The starting design is a 93-residue minibinder that rests two of its helices against a DUF2785 domain-containing protein from Streptococcus. All structures and binding effects described here come from computation, not measurement.

Target sequence: RELLFQQALDYLTIEDDWFGFDEKLGWIHTAAHGADFLLAASCHEQFPNDKTEEVWQAIVTCLKKQKQVFSAGEEIRLAQIPVYLLLNEKVTSQELTEWIKELDFPNQEPLDYFRWLNLQHFLSSLYFQLKSHQFLTEELRQAIEGRIETA

Starting binder sequence: GLRRRYRDIILLFGEASWYDMNDPDEVGGTLEEMEEVLEEFIDETDDEDDREQAEELLDEVQDALENPANFSRGELQEKLILLRLAMSLRRRR

The predicted pose of the binder on its target:
């Protein structure tokens, strides 16, 4: 339903206000969980096609909020989202290329260094996943490689 | 150039990380490619600090090639971060 889709979009953006349940309660609020939730929602047949911009924003917000480098493959889970949006024809290769070119992380404080590292790791995972599905076009390749070199 | 070598190392780290999560038997092939790029980086750099950090990363890669049980994504990531930091200090000049 639309409420579930909106919850998936919101999960990654409000992570600072959420604490997961401990292991005894079973629910854990993590970037990996949020990425899996958003992937499932955005790939759903009934997911509104005009919500793609909110998907991009949720990914960017998650990357920008981090206070540490990802240690459990969260960047891999986040990278699956644009891959499957492309595979399911929810976005075009050109739209993904343009989004990658527009990624810009501030370098104003020490924590921004970790966010840049997470971006590099996110992009490297995206690169390989696109390559493994044979969807890494020349334009995508150049955009990702260029962003990694300048980050 | 050295930035291109670094880019390739980052891309191979993403590949190794994915295989580690989804298909661990494939990590070794990626590490062999990473070893090659690191050896080229070490040969090409004129900076002792960059070479030293790249050699630490290469040692980690080689330990994992010798025995797959030595593979640690976290240790590899940490040494990659240290190499990136060493390269960044050069740009402050």
């Amino acid at each position: 339903r639309e409420l579930l889709f909106q919850q998936a979009l919101d999960y990654l953006t409000i992570e600072d206000d959420w604490f997961g349940f401990d292991e005894k309660l079973g629910w854990i609020h993590t970037a990996a969980h949020g990425a899996d939730f958003l992937l499932a929602a955005s790939c759903h047949e009934q997911f509104p096609n005009d919500k793609t911009e909110e998907v991009w924003q949720a990914i960017v917000t998650c990357l920008k909020k981090q206070k540490q480098v990802f240690s459990a493959g969260e960047e891999i889970r986040l990278a699956q989202i644009p891959v499957y949006l492309l595979l399911n024809e929810k976005v075009t290769s050109q739209e993904l290329t343009e989004w990658i070119k527009e990624l810009d992380f501030p370098n104003q404080e020490p924590l921004d260094y970790f966010r840049w590292l997470n971006l590099q790791h996110f992009l490297s995972s995206l690169y390989f996943q696109l390559k493994s599905h044979q969807f890494l076009t020349e334009e995508l390749r150049q955009a990702i490689e260029g962003r990694i070199e300048t980050a | 150039g050295l930035r291109r070598r670094y880019r390739d190392i980052i891309l191979l780290f993403g590949e190794a990380s994915w295989y580690d999560m989804n298909d661990p038997d494939e990590v070794g092939g990626t590490l062999e490619e990473m070893e090659e790029v690191l050896e080229e980086f070490i040969d090409e750099t004129d900076d002792e600090d960059d070479r030293e950090q790249a050699e630490e990363l290469l040692d980690e890669v080689q330990d994992a090639l010798e025995n797959p049980a030595n593979f640690s994504r976290g240790e590899l990531q940490e040494k990659l971060i240290l190499l990136r930091l060493a390269m960044s200090l050069r740009r402050r000049r």

On binder helix 1, R7 forms salt bridges with target E145 and E149, while I10 and L11 lie against target I148. Farther along, binder F13 meets target H121, binder E15, W18 and Y19 gather around target F128, and binder M21 reaches target G73 and I76.

On helix 4, binder R73 pairs with target E75, and binder Q77 hydrogen-bonds to target H121 and the F70 backbone. Binder I81, R84 and L85 cover the region around target Y113 and L117. Every edit below is to the binder, and this design is the initial running best.

## Candidate 1: positions 21 and 75

M21F+E75Y is expected to enhance affinity. In helix 1, F21 keeps methionine's contacts with target G73 and I76 and adds A72, plausibly because a ring covers more of this loop. Binder position 75, in helix 4, has no lasting target contact before or after. Neither edit can be credited alone, and both enter the running best.

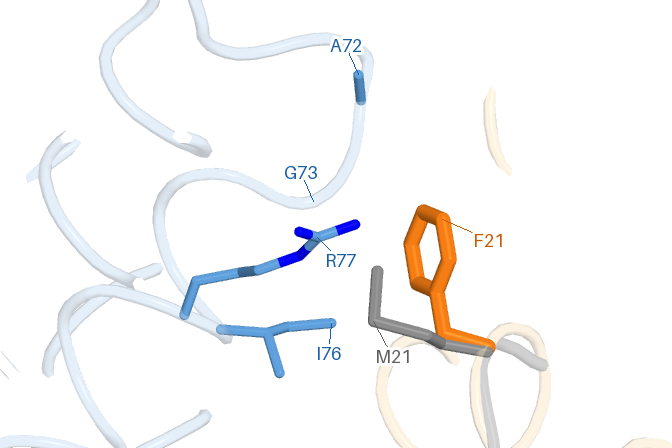
M21F beside target A72, G73, I76 and R77, with the old side chain gray, the new one orange and target residues blue. Only one of the repeated predictions is pictured each time, with dashes for its possible hydrogen bonds; the text counts only contacts that most of the models share.

## Candidate 2: positions 15 and 73

E15K+R73H is predicted to diminish binding sharply. K15 still touches target F128, but with the opposite charge. H73 trades arginine's hydrogen bond to the target S71 backbone for one to target E75 and a contact with G73. Binder Y6 also loses its hydrogen bond to target Q120. Either charge change could be responsible, and neither is kept.

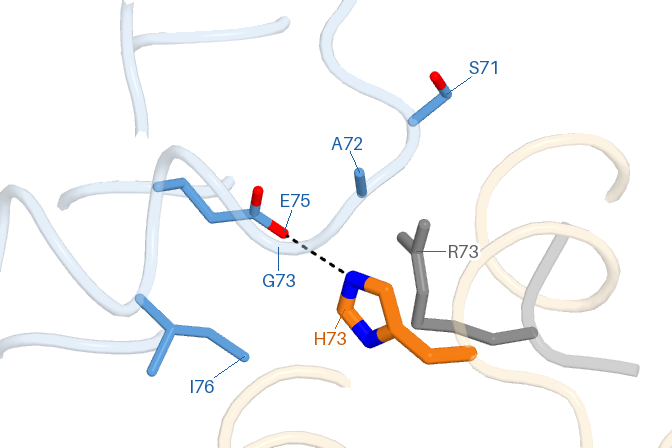
R73H with target S71, A72, G73, E75 and I76.

## Candidate 3: position 17

S17E is computed to be highly unfavorable. The helix 1 serine only grazes target I76, and the variant has no reliable placement on the target. A longer, charged side chain may fit poorly beside that hydrophobic residue, so serine stays.

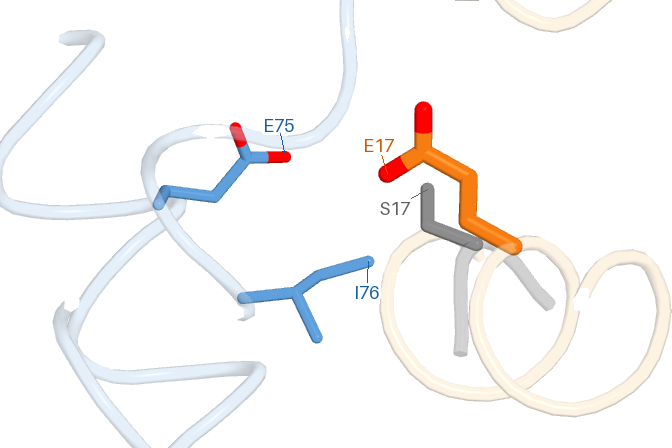
S17E overlaid on the earlier pose, near target E75 and I76.

## Candidate 4: positions 21 and 84

F21Q+R84N is predicted to boost binding. Q21 retains only the contact with target I76. In helix 4, N84 gives up arginine's hydrogen bond to the target A151 backbone, forms one to Y113, and touches W116 as well as L117. Elsewhere, binder R7 loses its salt bridge to target E145.

The short amide may suit the Y113 region better than a long cation, although the two edits are not separated. This candidate becomes the running best.

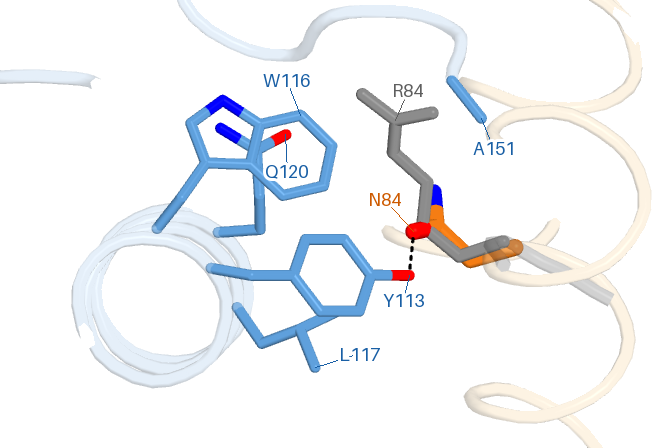
R84N among target Y113, W116, L117, Q120 and A151.

## Candidate 5: positions 17 and 21

S17E+Q21F is expected to reduce affinity greatly. Both residues originally sit by target I76, but the new contacts are uncertain because no dependable complex emerges. Phenylalanine was accommodated at position 21 earlier, whereas S17E did badly alone, making glutamate the likelier cause. The pair is dropped.

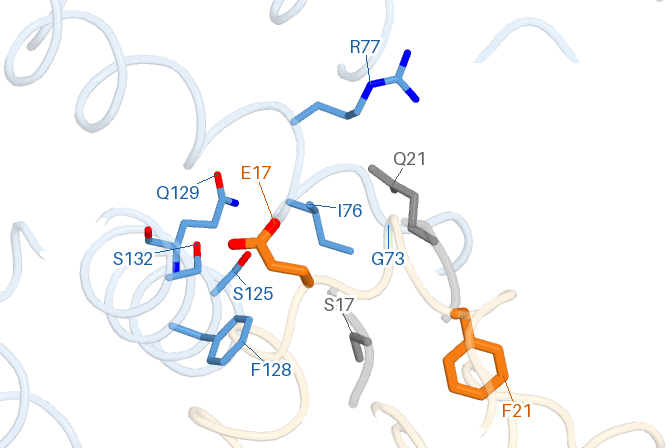
Q21F and S17E overlaid on the earlier pose, near target G73, I76, R77, F128 and Q129.

## Candidate 6: position 10

With I10H, the change is computed to be strongly unfavorable. Histidine preserves isoleucine's contact with target I148, reaches Q120, and gains a backbone hydrogen bond to S124. These added contacts do not explain the result. Perhaps a polar ring fits beside I148 less well than a branched hydrocarbon. I10 remains.

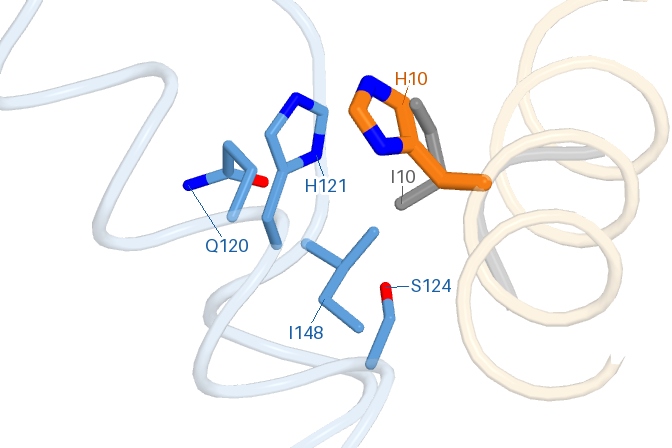
I10H with target Q120, H121, S124 and I148.

## Candidate 7: positions 18 and 73

W18M+R73F is predicted to diminish binding severely, and its position on the target is unresolved. Methionine lacks the broad ring that W18 lays against target F128 and Q129. Phenylalanine cannot reproduce the salt bridge from R73 to target E75, or its hydrogen bond to the S71 backbone. Either loss could matter, and both edits are discarded.

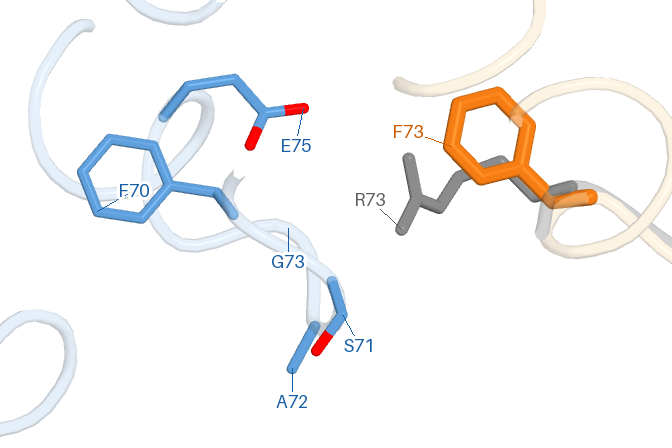
R73F overlaid on the earlier pose, beside target F70, S71, A72, G73 and E75.

## Candidate 8: position 19

A large reduction in affinity is expected from Y19F. Y19, in helix 1, leans on target F128, and the edit removes only its hydroxyl, yet the variant cannot be placed with confidence. No hydrogen bond from that hydroxyl to the target is evident, so the contacts offer no explanation. Tyrosine is retained.

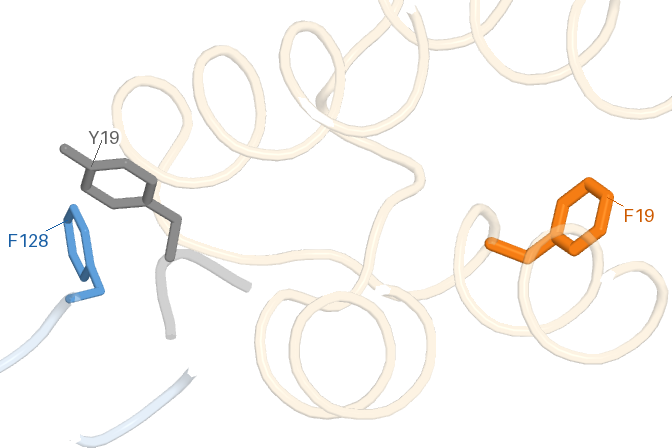
Y19F overlaid on the earlier pose, next to target F128.

## Candidate 9: position 7

R7M is computed to be favorable. In the running best, R7 lies along target E145 and I148, having lost its salt bridge to E145. Methionine keeps both contacts and adds E149, while nearby binder R4 now pairs with target E145. Binder I10 also gains contact with target Q120, though N84 loses W116.

A flexible nonpolar chain probably suits I148 and the glutamates' carbon stems, leaving charge pairing to R4. R7M joins the running best.

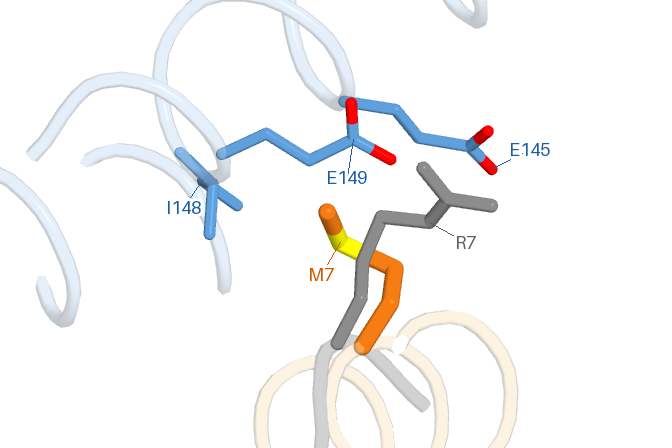
R7M against target E145, I148 and E149.

## Candidate 10: positions 6 and 10

Y6M+I10V is expected to reduce affinity substantially and yields no trustworthy arrangement of the two proteins. Y6 only brushes target Q120, whereas I10 rests against both Q120 and I148. Valine, one carbon smaller, may leave a gap, but Y6M could also contribute. The running best is unchanged.

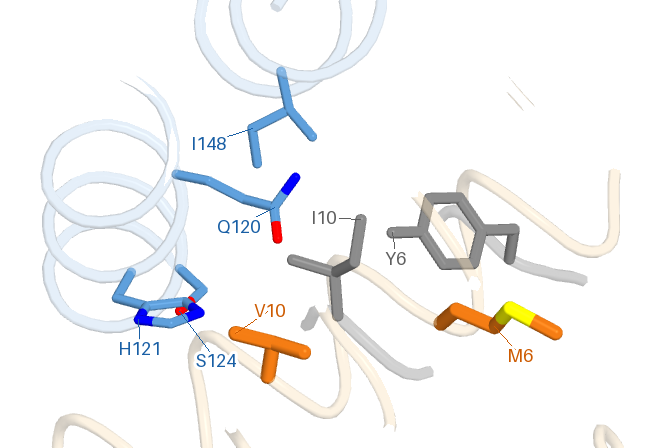
I10V and Y6M overlaid on the earlier pose, near target Q120, H121, S124 and I148.

## Candidate 11: positions 73 and 91

For R73M+R91D, binding is predicted to diminish steeply, with the binding mode left uncertain. Both helix 4 arginines make polar contacts: R73 with target E75, and R91 with the target A151 backbone. Methionine cannot form a salt bridge, and aspartate cannot donate arginine's hydrogen bond. Their separate costs are unknown, and both arginines stay.

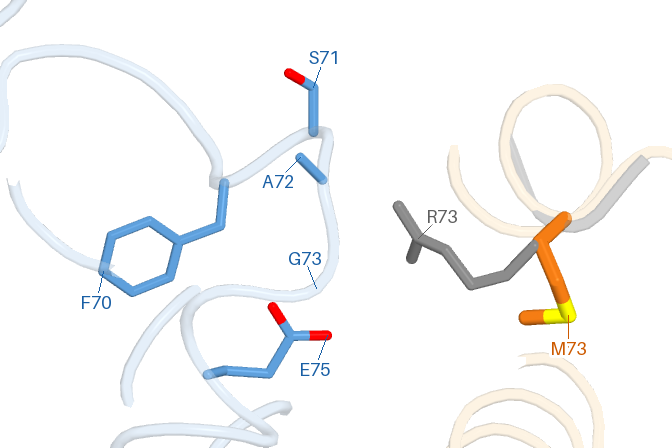
R73M overlaid on the earlier pose, beside target F70, S71, A72, G73 and E75.

## Candidate 12: position 10

I10M is computed to be very unfavorable. It replaces the isoleucine against target Q120 and I148 with another nonpolar residue, yet no convincing complex results. Together with the histidine and valine variants, this suggests that isoleucine's particular size and branching matter. The edit is set aside.

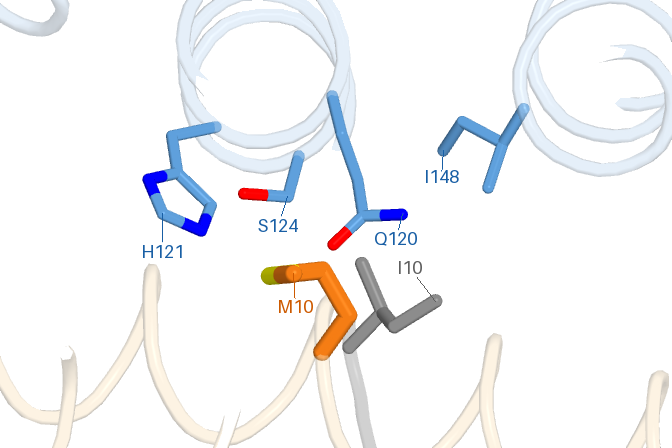
I10M overlaid on the earlier pose, among target Q120, H121, S124 and I148.

## Candidate 13: positions 13 and 77

F13I+Q77Y is predicted to diminish binding heavily, leaving the new contacts undetermined. Binder F13 and Q77 converge on target H121 from different helices, and Q77 hydrogen-bonds to both H121 and the F70 backbone. Isoleucine removes an aromatic face, while bulky tyrosine is unlikely to reproduce the amide's two bonds. Neither edit is isolated or carried forward.

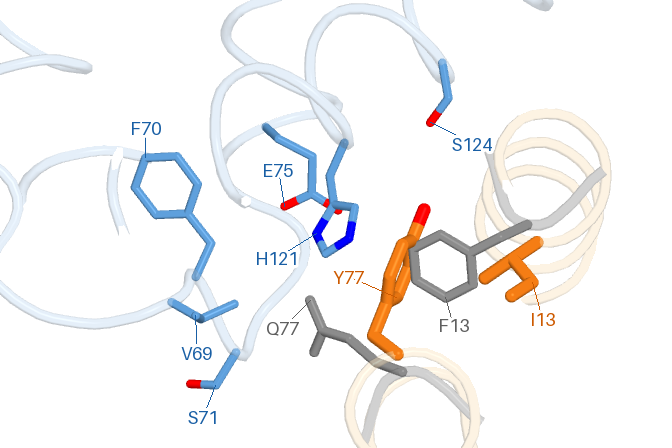
Q77Y and F13I overlaid on the earlier pose, near target V69, F70, S71, H121 and S124.

## Candidate 14: position 15

E15D is expected to reduce affinity by a wide margin, and the variant has no well-defined fit. Aspartate keeps the charge but shortens the chain that rests on target F128, and it is less suited to a helix. Since the longer lysine also appeared in an unfavorable pair, length and charge may both matter. E15 stays.

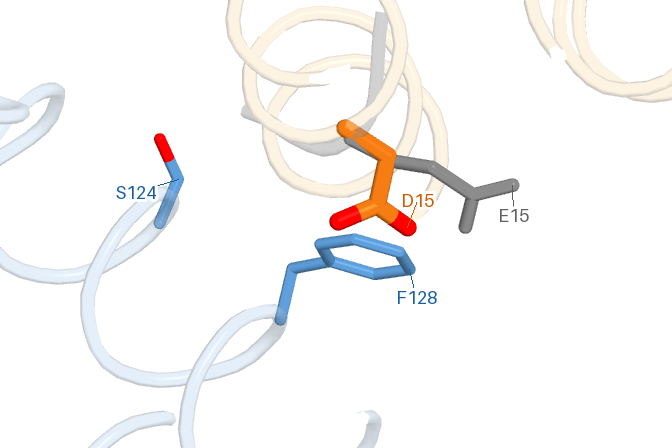
E15D overlaid on the earlier pose, by target S124 and F128.

## Candidate 15: positions 11 and 19

L11P+Y19F is computed to be deeply unfavorable, with no credible placement. Proline removes the leucine that meets target S124 and Y127 and probably distorts helix 1. However, Y19F, beside target F128, already did badly alone, so proline's share is unknown. Neither edit is adopted.

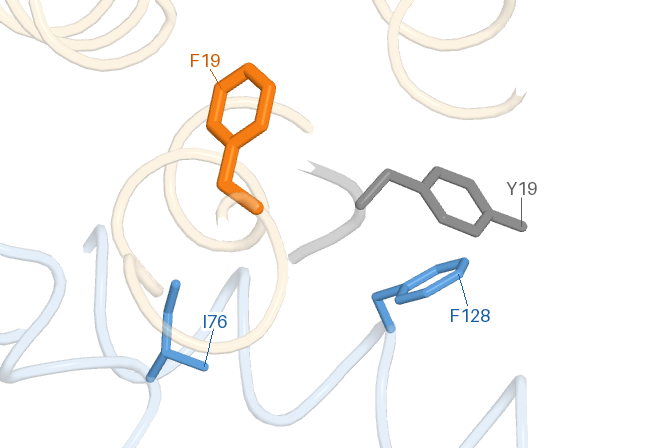
Y19F overlaid on the earlier pose, near target I76 and F128.

## Candidate 16: positions 7 and 11

M7L+L11Y is predicted to diminish binding drastically, and its interface cannot be reliably described. Leucine may not follow target E145, I148 and E149 as flexible methionine does, while tyrosine may crowd target S124 and Y127. The two effects cannot be separated, and the running best stands.

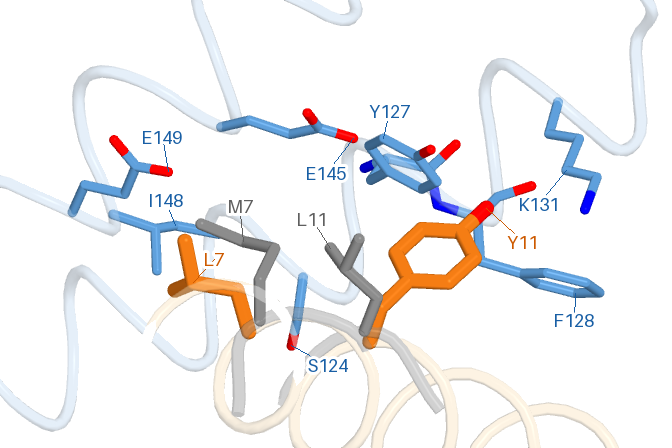
L11Y and M7L overlaid on the earlier pose, near target S124, Y127, E145, I148 and E149.

## The resulting design

The best design overall is candidate 9, which differs from the start by R7M+M21Q+E75Y+R84N. It is expected to bind much more strongly than the starting design, and its interface is predicted with confidence.

Final binder sequence: GLRRRYMDIILLFGEASWYDQNDPDEVGGTLEEMEEVLEEFIDETDDEDDREQAEELLDEVQDALENPANFSRGYLQEKLILLNLAMSLRRRR

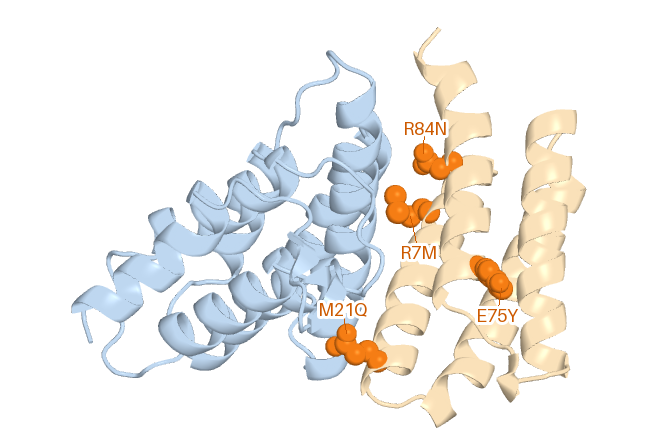
The whole final complex, with the target pale blue, the binder pale orange and side chains that differ from the start as orange spheres.

## What the target wants

Along binder helix 1, the predictions favor mostly nonpolar contact: methionine at 7 and isoleucine at 10 against target I148, leucine at 11 by target Y127, and phenylalanine at 13 on target H121. Binder E15, W18 and Y19 surround target F128, and R4 pairs with target E145. Position 21 accommodates several side chains beside target I76.

Along helix 4, they favor specific polar partners: arginine at 73 for target E75, glutamine at 77 for target H121 and the F70 backbone, asparagine at 84 for target Y113, and arginine at 91 for the target A151 backbone. Binder I81 and L85 add nonpolar contact with target L117 and Y113, respectively.

The clearest things to avoid, each computed to be unfavorable alone, are glutamate at binder position 17, histidine or methionine at 10, aspartate at 15 and phenylalanine at 19. Evidence for the preferences at 11, 13, 18, 73, 77, 84 and 91 is less direct, because those positions change only in pairs.